User: The target is a pentapeptide repeat-containing protein from Bacillales.

Target sequence: MDDSMFLKHHKWAESDGNVGEKLEIVKEELKQLNLTGMNLSCSEIVESNMSNSFLTNNDMSDCYFLSTSFERTIFSECILSKTVFDYASLKHSNIRNCVGIKASFDDTDLSFANISRSDLRRASFRRANLSYAKFSNVDLTNALLDGALLYGTSFEEINGIDEVSAKHIFVGTEEKPIRLDGDDIKKWLMEQMRG

Starting minibinder: KKMTKFERIKKKIFVIKQQMEDPNNDAEDVADYLKDFQKLLKELEEYDGGDKEEKEEIKKELEKLIKEAKKFLIKKEKEEQ

Predicted complex (target, then binder):
Amino acid sequence: MDDSMFLKHHKWAESDGNVGEKLEIVKEELKQLNLTGMNLSCSEIVESNMSNSFLTNNDMSDCYFLSTSFERTIFSECILSKTVFDYASLKHSNIRNCVGIKASFDDTDLSFANISRSDLRRASFRRANLSYAKFSNVDLTNALLDGALLYGTSFEEINGIDEVSAKHIFVGTEEKPIRLDGDDIKKWLMEQMRG
Amino acid sequence: KKMTKFERIKKKIFVIKQQMEDPNNDAEDVADYLKDFQKLLKELEEYDGGDKEEKEEIKKELEKLIKEAKKFLIKKEKEEQ
């Protein structure tokens, strides 16, 4: 039953709006989904629960997922470009082999997320909670990190780490936060890459 | 209680405004933001519900933002020449 709305959207997206129905939902419980090979581009799913889902090989570009939970959700081989996750929760999520050019994670909870083998050029993480998140084999060229929380965050094999933009970030621990400004930000990020 | 149509439009407006603050925006990015504001204005005008005063306030803001985005696009196009 719930899967029919995604199929209707898929038909809508594939037909340039001629058939099916665009997905626009608010405050729905949609957890434990398994969606593969769908065109979900331009979806609007707001204040909803999509936790514990498996999302594989989907086009999820240009979506609005404002204030939606994707806790413990796995995104694998998805297109997330220009999608807005602002105010969402991606806590304990896994984003792997995805393309998220210009995706927005502003004010998003990404704590404990695993982000790997993904293209996140120009993505925004302003004021995001990235505490204990792991980034590996990720392109962050021209990403925005202004105001991000980076307590315990790890970076491995990051492209463009020296081209990240931020006015300030927070490092250290939750108990002893350290605000970094200016050149100290790039210095700290480069130091994370050595280890 | 579900977020209203007007609240969703206002949040989308805020998101686009934040995207426009990216120092790496080029002319194509700004053209996309202009399209996004225009889509929101159409979405607002096609919606028959909600408070009329609030609708008019959002419309005025969108019209202002569209005008500003057009100016910004011209600026970016000149910078890329």

All structures and binding changes here are computed by a model, not measured.

The first trial changes the binder's valine 15 to tyrosine and asparagine 24 to glutamine. What happens?

Expert: Predicted affinity falls sharply. Val15 originally rests against the target's Val84 and Asp86, and Asn24 against its Arg122 and Asn142. Tyrosine may be too bulky here, but the edited binder cannot be placed reliably, so the cause is uncertain.

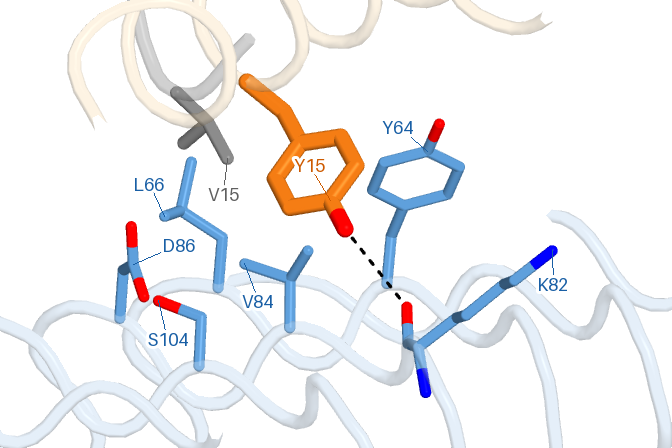
Valine 15 to tyrosine near the target's Val84 and Asp86, with the old side chain gray, the new one orange and target residues blue. Only one of the repeated predictions is pictured each time, with dashes for its possible hydrogen bonds; the text counts only contacts that most of the models share.

User: What about lysine 11 to tyrosine with phenylalanine 14 to tyrosine?

Expert: Predicted binding is greatly improved, and this becomes the reference. Lys11 lies only against the target's Leu66, whereas Tyr11 also covers Tyr87 and Asp86 and hydrogen-bonds to the latter. A ring with a hydroxyl plausibly suits this partly greasy, partly polar patch. Position 14 only grazes the target before and after, though its share cannot be separated.

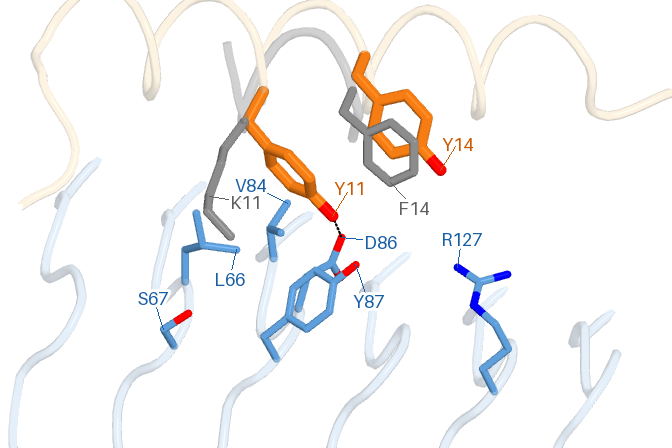
Lysine 11 to tyrosine and phenylalanine 14 to tyrosine, with the target's Leu66, Asp86, Tyr87 and Arg127.

User: With both tyrosines kept, how do lysine 2 to arginine and tyrosine 33 to methionine fare?

Expert: The modelled interaction gets weaker. Position 2 leaves the target's Val26 and Lys27 for a salt bridge with its Glu21 and a hydrogen bond to its Lys22 backbone. Met33 cannot make Tyr33's hydrogen bond to the target's Lys102, and the binder shifts.

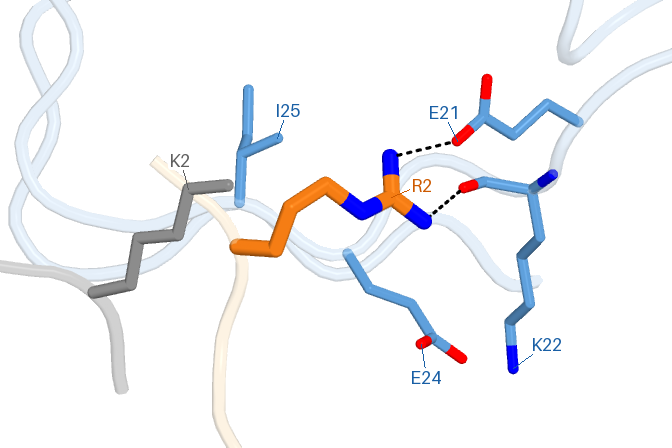
Lysine 2 to arginine by the target's Glu21 and Lys22, with the old binder overlaid on the new pose.

User: And lysine 1 to methionine with lysine 12 to leucine?

Expert: This is expected to be a much weaker binder. Met1 settles against the target's Val26 and Lys27 as Lys2 leaves them and the binder moves. Leu12 still touches the target's Tyr64 but has no charge to pair with its Glu44, a likely cost.

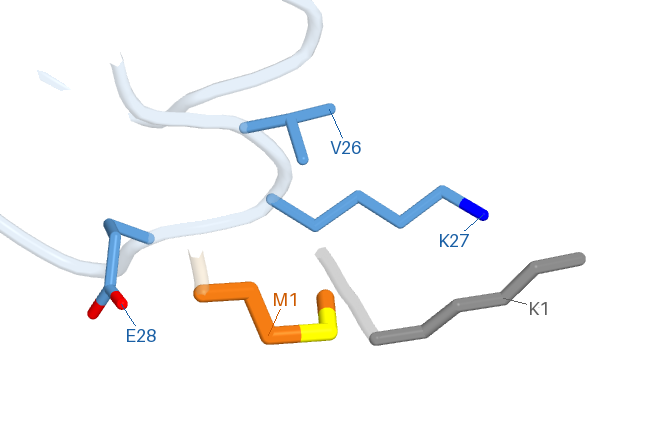
Lysine 1 to methionine by the target's Val26, Lys27 and Glu28, with the old binder overlaid on the new pose.

User: What do methionine 3 to valine and tyrosine 14 to glutamate do?

Expert: Predicted affinity falls steeply. Met3 reaches the target's Leu66 and makes a backbone hydrogen bond to its Glu47; the shorter Val3 sits on the target's Val26 instead. Glu14 finds no lasting partner, and the repositioned binder loses Lys5's salt bridge to the target's Glu24.

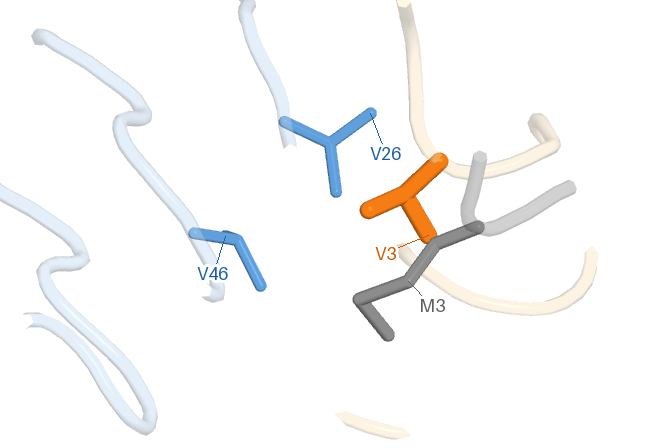
Methionine 3 to valine by the target's Val26 and Val46, with the old binder overlaid on the new pose.

User: How about lysine 5 to valine and aspartate 36 to leucine?

Expert: Predicted binding is greatly reduced. Val5 cannot form the salt bridge to the target's Glu24, Leu36 loses Asp36's faint contact with the target's Lys82, and the binder slides. Hydrophobic side chains seem poorly matched to these charged neighbours.

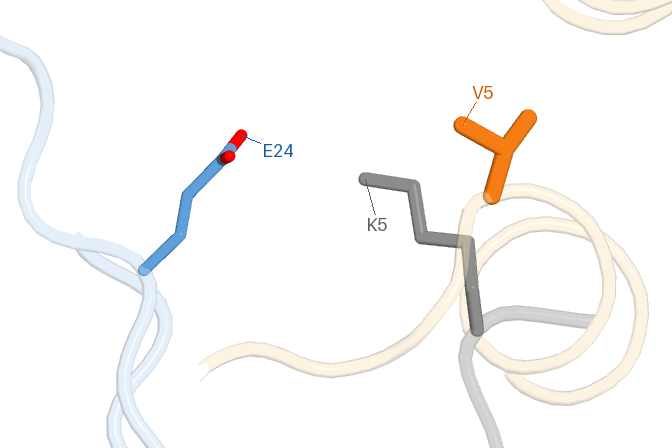
Lysine 5 to valine near the target's Glu24.

User: Next is tyrosine 14 to methionine with aspartate 36 to glutamate.

Expert: The modelled interaction gets much weaker. Position 14 goes from brushing the target's Arg127 to brushing its Leu66, and Glu36 holds no contact. The binder shifts, loosening Lys2 and Met3, but such marginal contacts do not explain why.

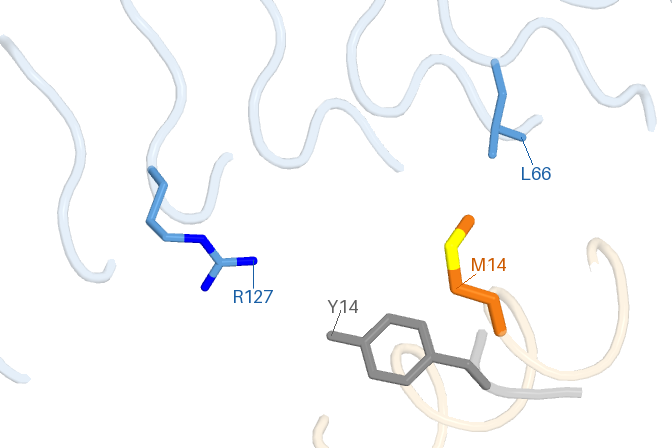
Tyrosine 14 to methionine, with the target's Leu66 and Arg127.

User: What follows from methionine 3 to tyrosine and tyrosine 11 to asparagine?

Expert: A weaker binder is expected. In a shifted pose, Tyr3 trades the target's Glu47 and Leu66 for its Val26 and Val46. Asn11 keeps only the target's Leu66, probably being too small to span Asp86 and Tyr87 as well.

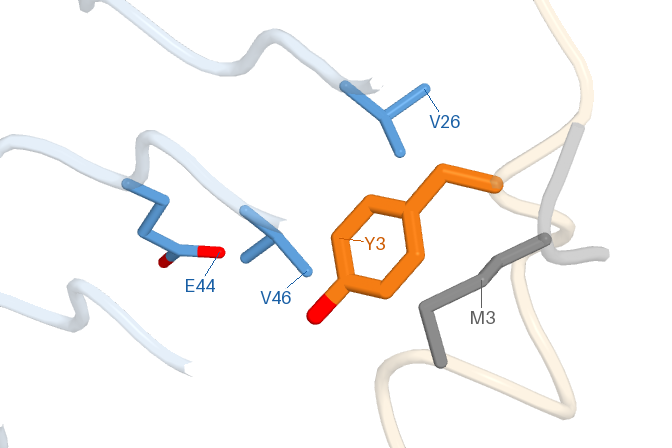
Methionine 3 to tyrosine by the target's Val26 and Val46, with the old binder overlaid on the new pose.

User: And tyrosine 14 to isoleucine with glutamate 43 to glutamine?

Expert: Predicted affinity falls a long way. Gln43 removes a negative charge near the target's Glu24 and Glu44, which ought to ease repulsion, yet neither new residue keeps a contact and the binder moves. Every replacement of Tyr14 so far accompanies a shift, hinting at a role its contacts do not reveal.

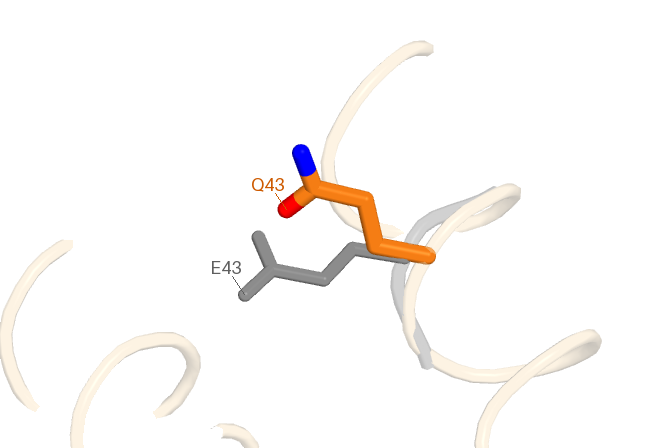
Glutamate 43 to glutamine, with the old binder overlaid on the new pose and no target residue near enough to draw.

User: What about glutamine 19 to tryptophan and asparagine 24 to leucine?

Expert: Predicted affinity rises, making this the new reference. Gln19 hardly reaches the target's Lys102, while Trp19 lies against its Lys82 and Val84. Leu24 turns a glancing contact with the target's Asn142 into close packing. Both probably bury more surface, and either could account for the gain.

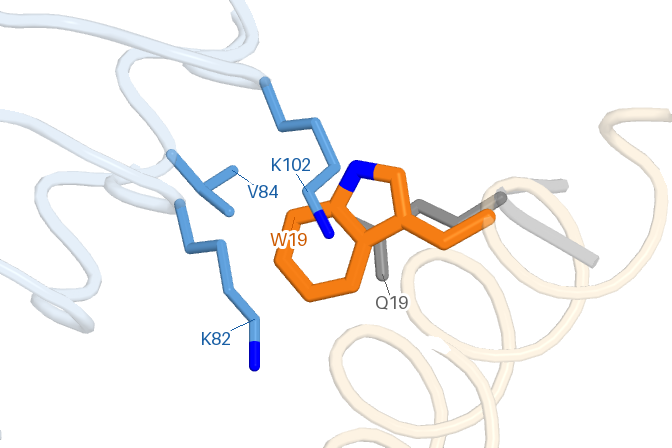
Glutamine 19 to tryptophan, with the target's Lys82, Val84 and Lys102.

User: Building on that, how do lysine 12 to phenylalanine and aspartate 22 to tyrosine fare?

Expert: Predicted binding is sharply reduced. Phe12 rests on the target's Glu44 and Tyr64, and Tyr22 on its Arg122 and Asn142, hydrogen-bonding to the latter. However, the salt bridges these positions make with Glu44 and Arg122 are gone, and rings apparently do not compensate.

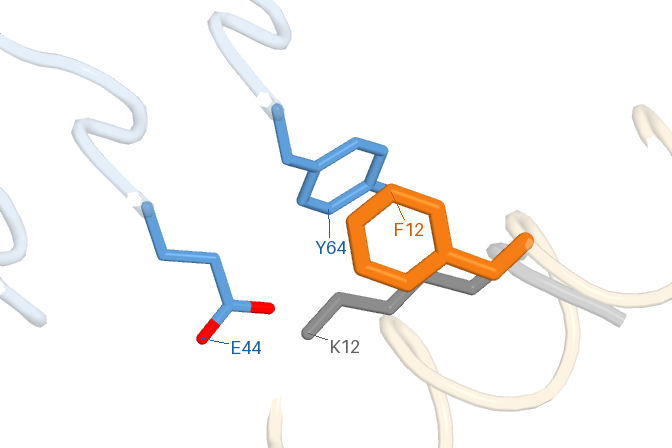
Lysine 12 to phenylalanine beside the target's Glu44 and Tyr64.

User: And tyrosine 11 to tryptophan with aspartate 36 to phenylalanine?

Expert: The modelled interaction gets far weaker. Trp11 stays on the target's Leu66 and Asp86 but loses Tyr87 and the hydrogen bond. Phe36 escapes repulsion from the target's Asp62, yet forfeits the salt bridge to its Lys82 that Asp36 makes in this reference.

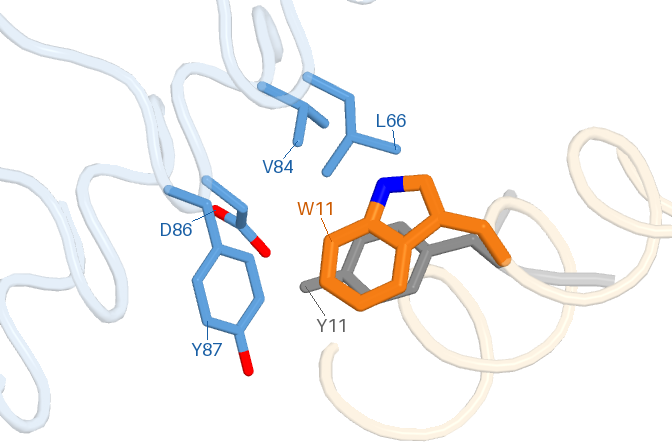
Tyrosine 11 to tryptophan, with the target's Leu66, Val84, Asp86 and Tyr87.

User: What happens with arginine 8 to asparagine and tyrosine 11 to histidine?

Expert: Predicted affinity falls heavily. Arg8 forms salt bridges with the target's Glu24 and Glu44 while lying across its Val26 and Val46; short, neutral Asn8 touches only its Tyr64. His11 keeps the hydrogen bond to the target's Asp86 but loses Leu66 and Tyr87. Either loss could matter.

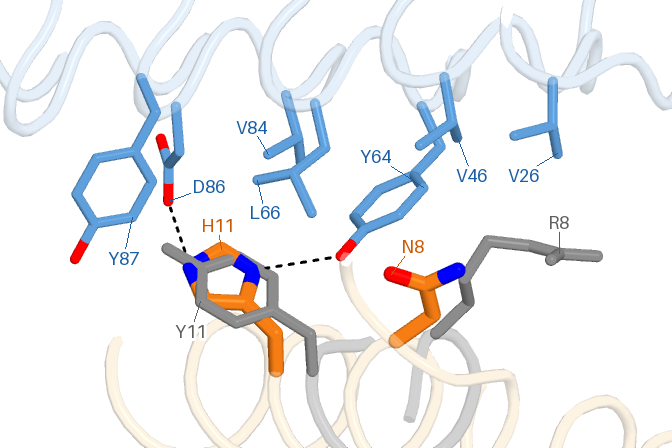
Arginine 8 to asparagine and tyrosine 11 to histidine, with the target's Val26, Val46, Tyr64, Leu66 and Asp86.

User: How about glutamine 18 to glutamate and leucine 24 to phenylalanine?

Expert: Predicted binding is about unchanged, so the reference stays. Glu18 turns a light touch on the target's Arg126 into a salt bridge, and Phe24 meets its Asn142 as leucine does. An exposed charge pair may add little, or the edits may cancel.

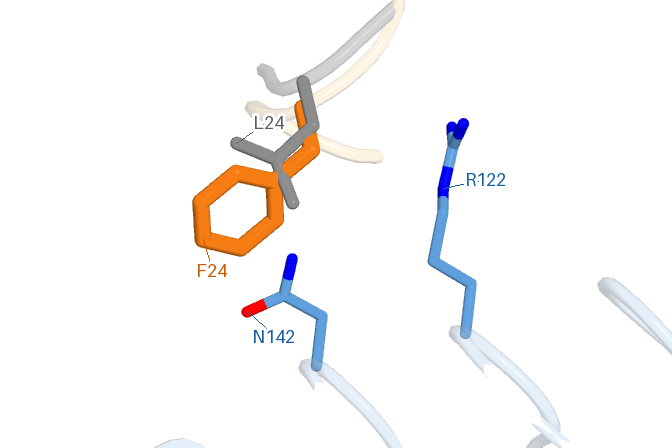
Leucine 24 to phenylalanine near the target's Arg122 and Asn142.

User: And lysine 5 to leucine with tyrosine 33 to phenylalanine?

Expert: A far weaker binder is expected. The edits remove the charge that pairs with the target's Glu24 and the hydroxyl that bonds to its Lys102. Those are plausible causes, but no dependable arrangement emerges to check them against.

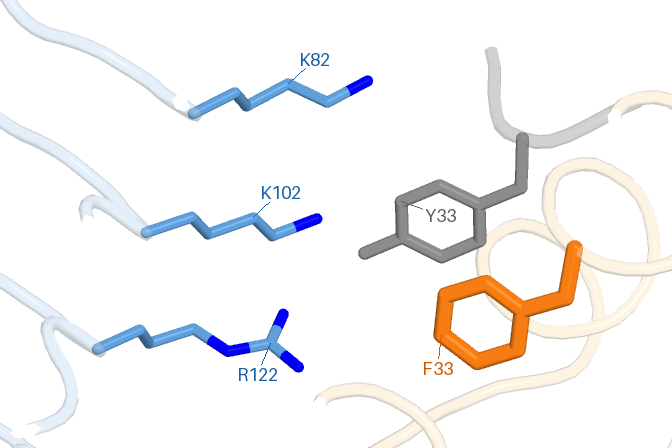
Tyrosine 33 to phenylalanine, with the target's Lys82, Lys102 and Arg122.

User: What about tyrosine 11 to tryptophan, now with asparagine 25 to isoleucine?

Expert: Predicted binding is strongly reduced. Trp11 keeps tyrosine's packing and adds the target's Val84, but again lacks the hydrogen bond to its Asp86. Ile25 loses Asn25's hydrogen bond to the target's Arg122. Extra bulk seems a poor substitute for these polar links.

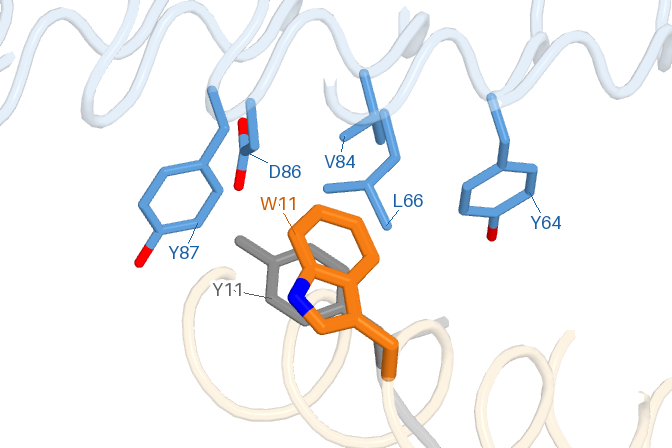
Tyrosine 11 to tryptophan among the target's Leu66, Val84, Asp86 and Tyr87.

User: And lysine 12 to arginine with lysine 39 to phenylalanine?

Expert: Predicted affinity holds roughly steady, and the reference stands. Arg12 preserves the salt bridge to the target's Glu44 and the contact with its Tyr64, though it nears the target's positive Lys22. Position 39 goes from skimming the target's Cys42 to resting on its Trp12 and Lys22, without evident net benefit.

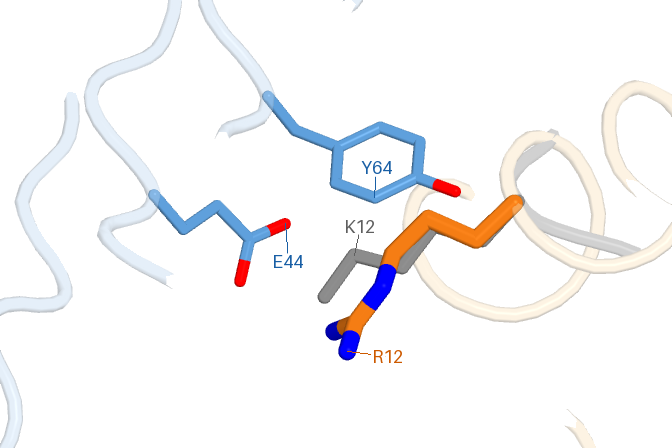
Lysine 12 to arginine beside the target's Glu44 and Tyr64.

User: Which design is best overall, and what does this target want?

Expert: The best carries Tyr11, Tyr14, Trp19 and Leu24, and is predicted to bind far more strongly than the start.

Final sequence: KKMTKFERIKYKIYVIKQWMEDPLNDAEDVADYLKDFQKLLKELEEYDGGDKEEKEEIKKELEKLIKEAKKFLIKKEKEEQ

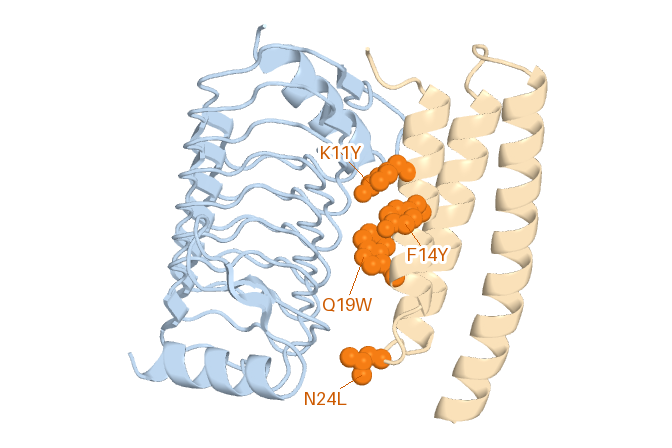
The final complex, with the target pale blue, the binder pale orange and side chains that differ from the start as orange spheres.

Because the edits come in pairs, individual preferences are inferences. The predictions favor positive side chains at binder positions 5, 8 and 12, facing the target's Glu24 and Glu44, with lysine or arginine acceptable at 12. They favor acidic residues at 22, 29, 32 and 36 and hydrogen-bonding ones at 25 and 33, facing the target's Lys82, Lys102 and Arg122.

Between these charged regions, they favor tyrosine at 11, which combines packing on the target's Leu66 and Tyr87 with a hydrogen bond to its Asp86. Compact Val15 and broad Trp19 cover the target's Val84, while leucine or phenylalanine at 24 meets its Asn142. Lys2, Met3 and Tyr14 appear worth keeping, since the binder shifts whenever they are replaced.

The predictions disfavor trading salt bridges or hydrogen bonds for hydrophobic bulk, and replacing Tyr11 with asparagine, histidine or tryptophan.